User: The target is a phospholipase/carboxylesterase/thioesterase domain-containing protein from Acidobacteriota.

Target sequence: MQRGKTNAPHSVSAISLRQMAGPETSQSIEKTINADIKLYYDLHAAEQPSAPLLIALHGYGANKKQMMREALQMAPEGFAVVSLQGFHQHLKEPKEPGGPLRFGFGWLSNFHPEDSVRVHHQALLDLIQILSDDKTIDPKRVFLLGFSQTCALNYRFAFTHPGILRGVIGICGGLPGDWETSESYKPTNAAVFHLAGEKDEFYPPARVSDYEARLKLRSQNVQFKSYDAAHEIIPAMRDDVRAWLKKG

Starting minibinder: MSKEERLKELVRALAESEDLSREEIKEILLELAKIVFDTESDEFEILGAERIPFPDQTSIVARFRYKGKVYRIVFHYDNDGDVDYNKSEIPER

Co-folded model of the target and the binder:
């Protein structure tokens, strides 16, 4: 029998990662077709018609029910609240060893991410139009909230569609990666509130330190606040968002 | 190549690749652990890993057991191709 060659110390190191991306698919080409999908949201309607609206988008790995619970703690009385479900479903590790697999949802993938952006923008436009047409909300008082993955996605929407939002709130997230270079971003009258965690592993203080100044390039009404928090929403953030929304 | 250059190459492969096998991913993660801990040890156990896309970066979140402790390492691969990471010891759960 061959002497123990199955677990050589350098089995992966002997194969360059560049060699694994060989040309074996050079003769095939990628093509597309269009498809229609349903997107899902929860609605907590206000008692009165033509209400101000908070649209809340959950972060990677969460869902619309979890974010509705957060959003209801942030919305002032008289607000309608929508929690939109992310359209990328994925499996998550169990909470305990041996427990059941869990599901989470997201908004972006590394595979053709521009398609995800297009769906995100169109979903928000359609949602606002539907709720305005049926008199559920006042289209002049729409606020958009994002956490983590949806923070920068929502900024992309807010600054490419000026005049749609009254305000945009970003919690524990980033700015679009092309913020300085894309000509698609326009000045907006929307107010901006950005909330950051001092212990955030994804968006630490060094990464977010210039966000207020960068947001002020295109909005005259920017508030930035840091909290003693990790990558999370804490009660102080909820209270501050509620107070901020009361002013708008 | 330097450890820094190798780390960048490995994180980029995890962040950008669509066709790595489960075995290739495991081998990349183990090599990343060796670089982060500056060791040639074979004692790492992968407890889990996840790729999280953001508009401004892709994060690779990996958990390892090493010498009886559990660690979480979050690698960040940004749009300019730069890599950094955070390492923390976490309670076992």
């Amino acid at each position: 029998m061959q002497r123990g060659k199955t677990n050589a110390p350098h089995s992966v190191s002997a194969i360059s990662l560049r060699q694994m991306a060989g040309p074996e698919t050079s003769q095939s080409i990628e093509k597309t077709i269009n498809a229609d999908i349903k997107l899902y949201y929860d609605l907590h309607a206000a008692e009165q018609p033509s209400a101000p609206l908070l649209i809340a988008l959950h972060g990677y790995g969460a869902n619309k029910k979890q974010m509705m619970r957060e959003a209801l703690q942030m919305a002032p009385e008289g607000f309608a609240v929508v929690s939109l479900q992310g359209f990328h479903q994925h499996l998550k590790e169990p909470k305990e060893p041996g427990g059941p697999l869990r599901f989470g949802f997201g908004w972006l993938s590394n595979f053709h991410p521009e398609d995800s952006v297009r769906v995100h923008h169109q979903a928000l436009l359609d949602l606002i139009q539907i709720l305005s047409d049926d008199k559920t909300i006042d289209p002049k008082r729409v606020f958009l909230l994002g956490f983590s993955q949806t923070c920068a996605l929502n900024y992309r929407f807010a600054f490419t569609h000026p005049g749609i939002l009254r305000g945009v709130i970003g919690i524990c997230g980033g700015l679009p990666g092309d913020w300085e270079t894309s000509e698609s971003y326009k000045p907006t009258n929307a107010a901006v509130f950005h909330l950051a965690g001092e212990k955030d592993e994804f968006y630490p203080p060094a990464r977010v330190s210039d966000y207020e100044a960068r947001l002020k390039l295109r909005s005259q009404n920017v508030q930035f606040k840091s909290y003693d928090a990790a990558h999370e929403i804490i009660p102080a953030m909820r209270d501050d968002v509620r107070a901020w929304l009361k002013k708008g | 190549m330097s450890k820094e250059e190798r780390l960048k190459e490995l994180v980029r492969a995890l962040a950008e690749s669509e066709d790595l096998s489960r075995e290739e991913i495991k081998e990349i993660l183990l090599e990343l652990a060796k670089i982060v801990f500056d060791t040639e040890s074979d004692e790492f156990e992968i407890l889990g890993a996840e790729r999280i896309p953001f508009p401004d970066q892709t994060s690779i979140v990996a958990r390892f057991r090493y010498k009886g402790k559990v660690y979480r390492i979050v690698f960040h691969y940004d749009n300019d191709g730069d890599v950094d990471y955070n390492k923390s010891e976490i309670p076992e759960r």

Expert: All structures and outcomes here are computed predictions, unverified by experiment.

User: The first step changes the binder by E50Y, R51T and F54I. E50 grazes target Y60, R51 hydrogen-bonds to target N110, and F54 rests against target S148, Q149, F202 and Y203. Is predicted binding diminished?

Expert: Yes, greatly, so the starting design remains the baseline. No reliable bound arrangement emerges. Losing the aromatic ring or the hydrogen bond may be responsible, but their effects cannot be separated.

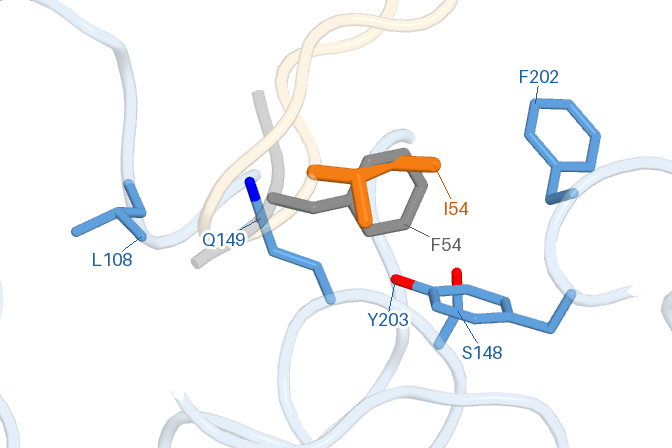
F54I beside target L108, S148, Q149, F202 and Y203, with the old side chain gray, the new orange and target residues blue. Each close-up shows one of several predicted models, with close polar atoms joined by dashes; some don't hold up in repeat predictions, and the text doesn't count them.

User: Binder loop residue P55 touches target L108, A152 and L153. Verdict on P55D?

Expert: Beneficial in the predictions, and it joins the baseline. The binder shifts, and D55 meets target A152 and P176, salt-bridges to R156 and hydrogen-bonds to the G177 backbone. These polar partners probably outweigh repulsion from nearby target D178.

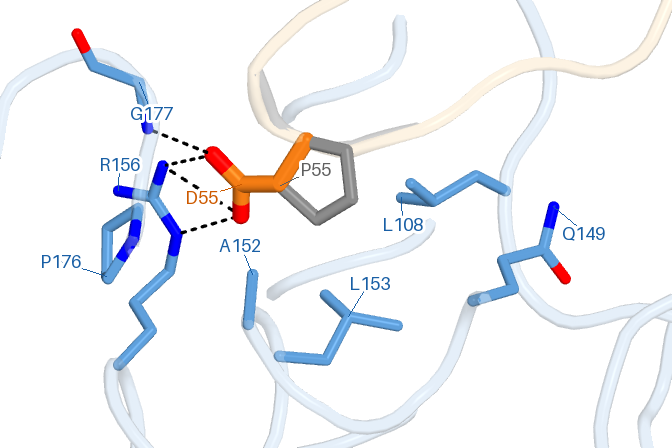
P55D among target A152, R156, P176 and G177.

User: Binder loop residue D19 has no stable target contact. Up, down, or flat: binding after D19P?

Expert: Flat, as modelled, so the baseline stands. Proline finds no partner either, though the binder shifts and its E18 leaves target F111.

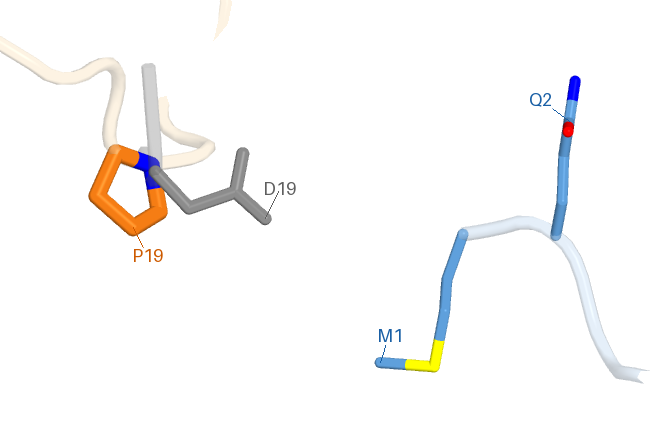
D19P with target M1 and Q2.

User: In the binder, helix residue A13 grazes target M1, D19 has no partner, and strand residue S59 touches target F202. Rate A13V, D19S and S59N: helps, hurts, or neutral?

Expert: The set helps, by prediction, and is kept. V13 and S19 make no lasting contact, and N59 only brushes target F202. Repositioning may explain the gain: binder Q57 now engages target Y203, and binder H76 reaches target P204, although some contacts with target Y60 and F111 disappear.

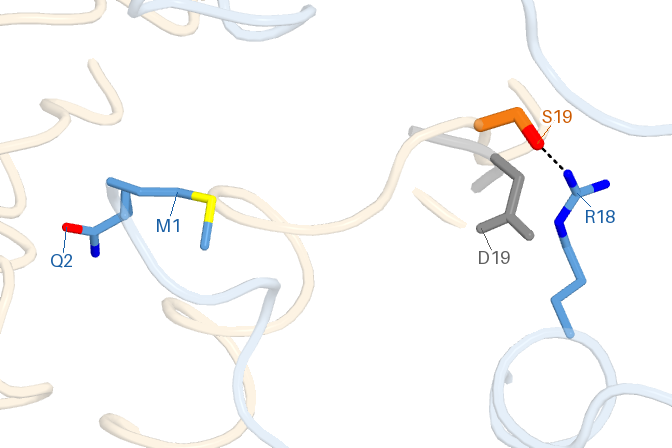
D19S with target M1, Q2 and R18.

User: Binder strand residue D78 salt-bridges to target R207, while loop residues L20 and E92 lack partners. Is predicted binding diminished with L20V, D78S and E92L?

Expert: No, it is about the same, and the baseline stays. V20 and L92 remain unengaged. S78 hydrogen-bonds to target R207, perhaps compensating for the salt bridge.

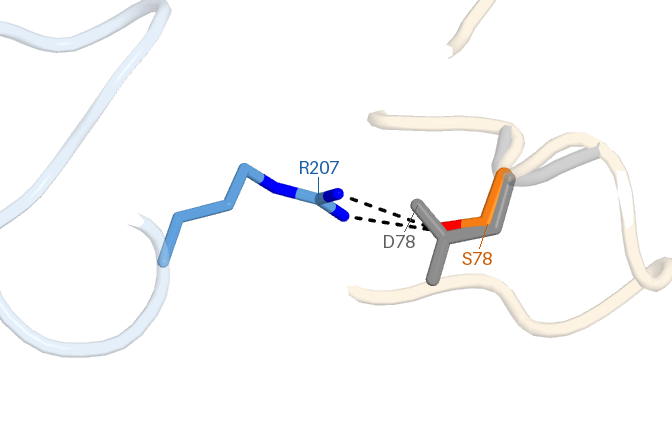
D78S beside target R207.

User: Binder helix residue E24 grazes target I15, D55 pairs with target R156, and the binder's terminal R93 is free. Verdict on E24A, D55P and R93S?

Expert: Predicted to be detrimental, so they are dropped. P55 returns to target L108, A152 and L153, while A24 and S93 have no partners. Losing aspartate's polar contacts is a plausible cause, though binder R51 also releases target N110.

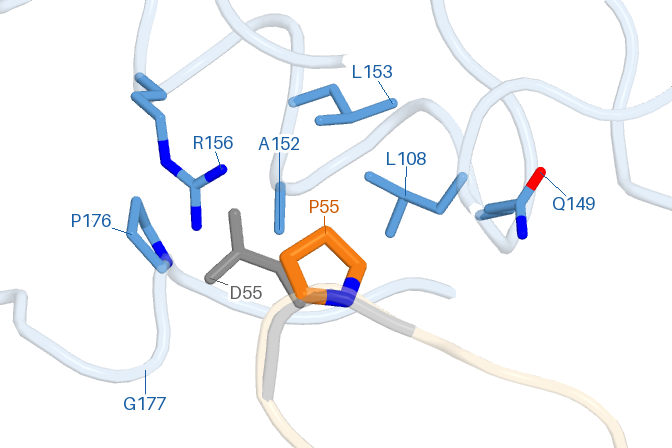
D55P among target L108, A152, L153 and R156.

User: Binder loop residue D56 lies against target Y203 and hydrogen-bonds to it. Up, down, or flat after D56L?

Expert: Predicted binding is down, and the baseline holds. The binder shifts, placing L56 against target G177 and D178. Leucine cannot supply that hydrogen bond, and binder Q57 loses its own to target F202 and Y203, which probably adds to the cost.

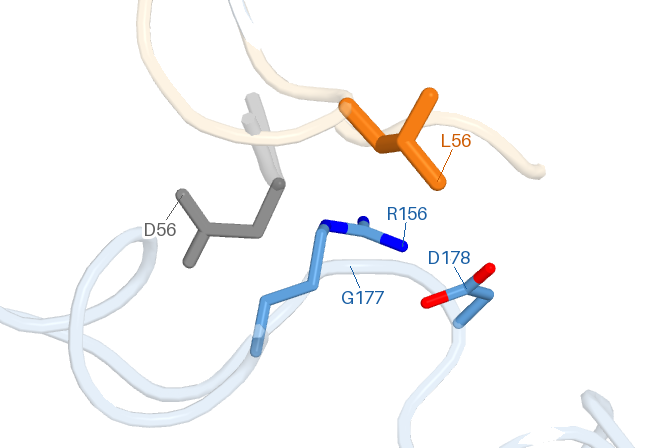
D56L near target R156, G177 and D178, with the old binder overlaid on the new pose.

User: Binder strand residue Q57 hydrogen-bonds to target Y203 and the F202 backbone, and touches R207. How does Q57D rate?

Expert: It hurts in the model and is discarded. D57 salt-bridges to target R207, but binder D78 loses that pairing. The shorter side chain apparently gives up glutamine's hydrogen bonds merely to relocate a salt bridge.

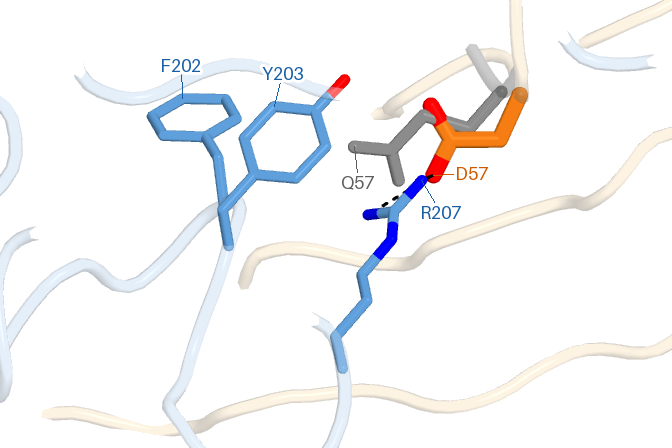
Q57D beside target F202, Y203 and R207.

User: Binder helix residue R12 has no partner, and strand residue V74 sits against target F202. Is predicted binding diminished with R12L and V74R?

Expert: Yes, so neither is kept. L12 stays unengaged. R74 salt-bridges to target E201 and still touches F202, but binder H76 loses its hold on both, suggesting that the long arginine displaces its neighbor.

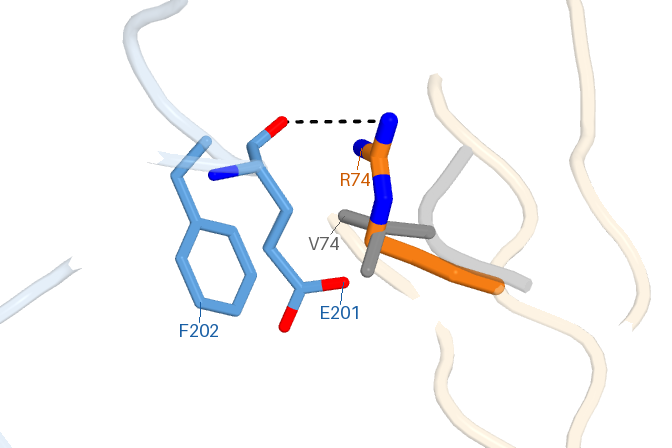
V74R beside target E201 and F202.

User: Binder loop residue S17 makes no lasting contact, and strand residue S88 skims target E201. Verdict on S17E with S88T?

Expert: Neutral, as computed, leaving the baseline unchanged. E17 is still free and T88 still skims E201, so both seem peripheral.

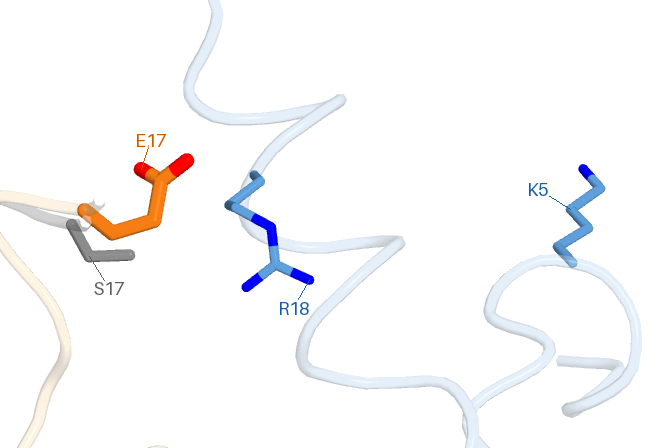
S17E with target K5 and R18.

User: Binder loop residue F54 touches target S148, Q149 and Y203, and strand residue N86 grazes target E201 and P204. Up, down, or flat after F54Y and N86V?

Expert: Predicted binding is up, and both are carried forward. Y54 keeps the same neighbors, while V86 settles against target E201 and P204. Valine suits strands and may fit proline's nonpolar ring better, but this step cannot apportion credit.

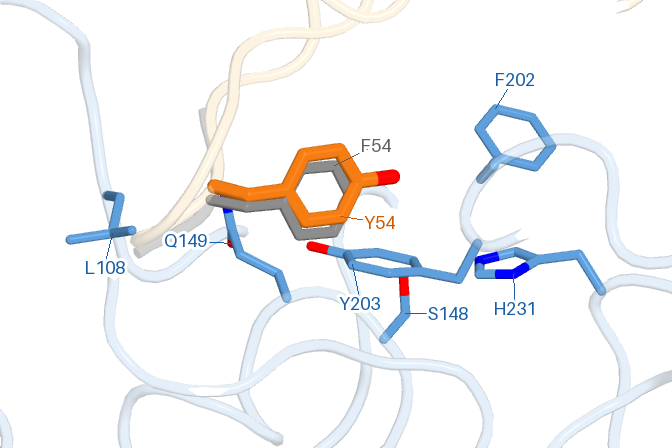
F54Y among target S148, Q149, Y203 and H231.

User: In the binder's loops, E18 grazes target F111, D56 hydrogen-bonds to target Y203, and N79 brushes target G177. Rate E18Y, D56M and N79Y.

Expert: Together they hurt predicted binding and are dropped. Y18 hydrogen-bonds to the backbone of target N110 and F111, and Y79 to N110, while M56 moves to target G177 and D178. As with leucine, leaving Y203 may be the main cost.

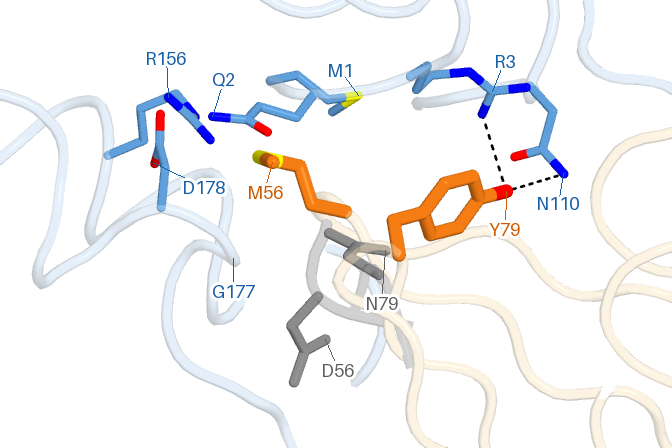
D56M and N79Y with target N110, R156, G177 and D178.

User: Binder S19 is free, Y54 touches target S148, Q149 and Y203, and N59 brushes target F202. Is predicted binding diminished by the reversions S19D, Y54F and N59S?

Expert: Yes, and the baseline stays. D19 remains free, while F54 and S59 lean on target F202. The shifted binder loses packing against target P204 and the salt bridge from its D78 to target R207, which may explain the decline.

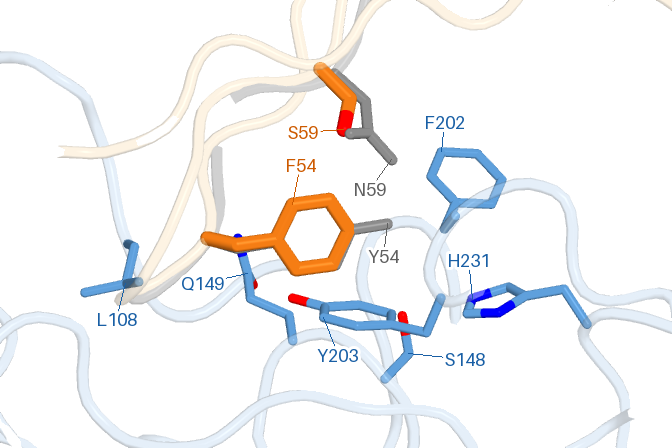
Y54F and N59S among target S148, Q149, F202 and Y203.

User: Binder helix residue E9 has no partner, D56 holds target Y203, and N79 brushes target G177. Verdict on E9D, D56P and N79G?

Expert: Strongly detrimental in the predictions, so none is kept. D9 and G79 are unengaged, P56 moves to target G174 and G177, and binder D55 loses its P176 contact and G177 hydrogen bond on the target. Proline may distort the loop, though the other changes could contribute.

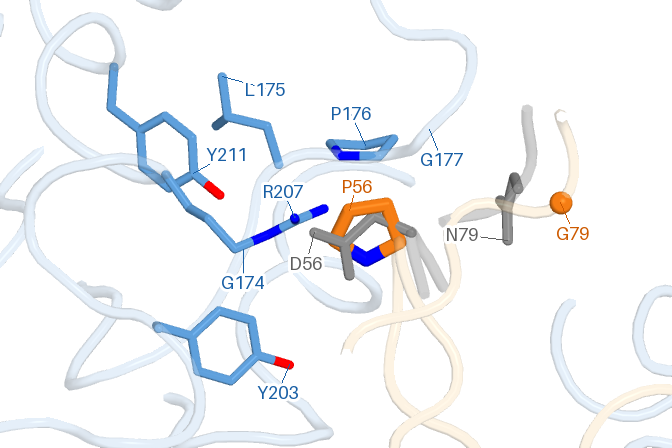
D56P and N79G with target G174, P176, G177 and Y203.

User: Binder Y54 rests against target S148, Q149 and Y203. Up, down, or flat after Y54F alone?

Expert: Flat, by prediction, so Y54 stays. F54 keeps those contacts, and the hydroxyl appears dispensable. That points to N86V for the earlier gain, and to N59S or S19D for the loss on reversion.

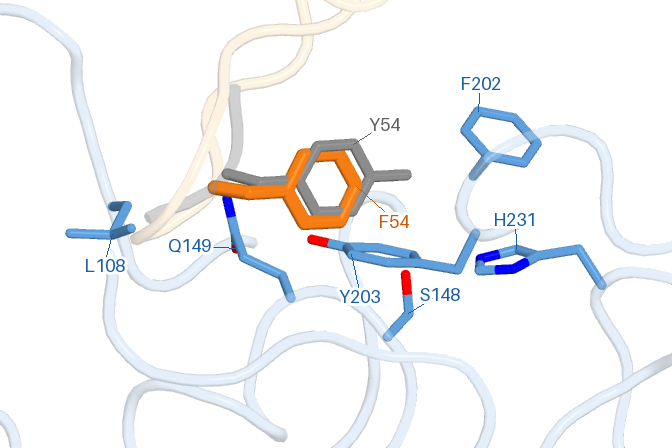
Y54F among target S148, Q149 and Y203.

User: Binder E18 grazes target F111, and binder D78 salt-bridges to target R207. Rate E18D with D78K.

Expert: Neutral in the model, and the baseline stands. D18 is free, and K78 lies against target R207 despite their like charges. The binder shifts and its D56 pairs with R207, possibly offsetting the repulsion.

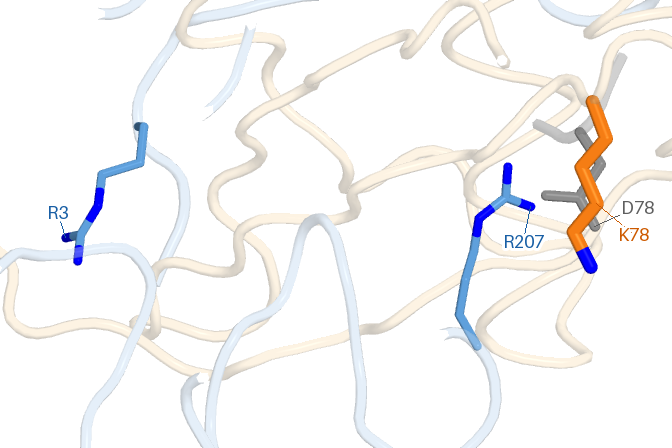
D78K with target R3 and R207.

User: Which design is best overall?

Expert: The baseline carrying A13V, D19S, F54Y, P55D, S59N and N86V. It is predicted to be far better than the start, with a confidently modelled interface.

Final sequence: MSKEERLKELVRVLAESESLSREEIKEILLELAKIVFDTESDEFEILGAERIPYDDQTNIVARFRYKGKVYRIVFHYDNDGDVDYVKSEIPER

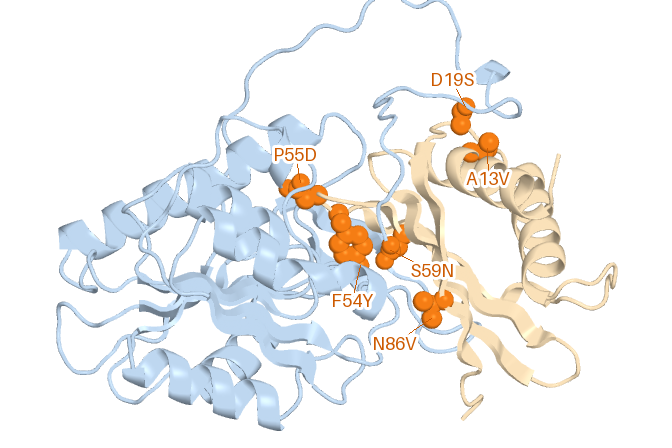
The final complex, with the target pale blue, the binder pale orange and changed side chains as orange spheres.

User: What does this target want from a binder?

Expert: The predictions favor an interface centered on binder positions 51 to 57. R51, I52 and P53 meet target N110, Y60 and L108, respectively. An aromatic ring at 54, either F or Y, fits against target S148, Q149 and Y203. Polar side chains follow: aspartate at 55 for target R156 and G177, aspartate at 56 for target Y203, and glutamine at 57 for the target's F202 backbone.

On the binder's strands, V61, V74 and H76 cover target F202, R72 pairs with target E201, and valine at 86 appears to suit target P204. Asparagine at 59 may help, but is never isolated. Binder D78 and D84 pair with target R207, though 78 tolerates substitution.

The predictions disfavor nonpolar residues at 56 and aspartate at 57 and, less certainly, proline at 55, arginine at 74, and replacing R51 and the ring at 54 together. New contacts seem to offer little when they displace existing ones.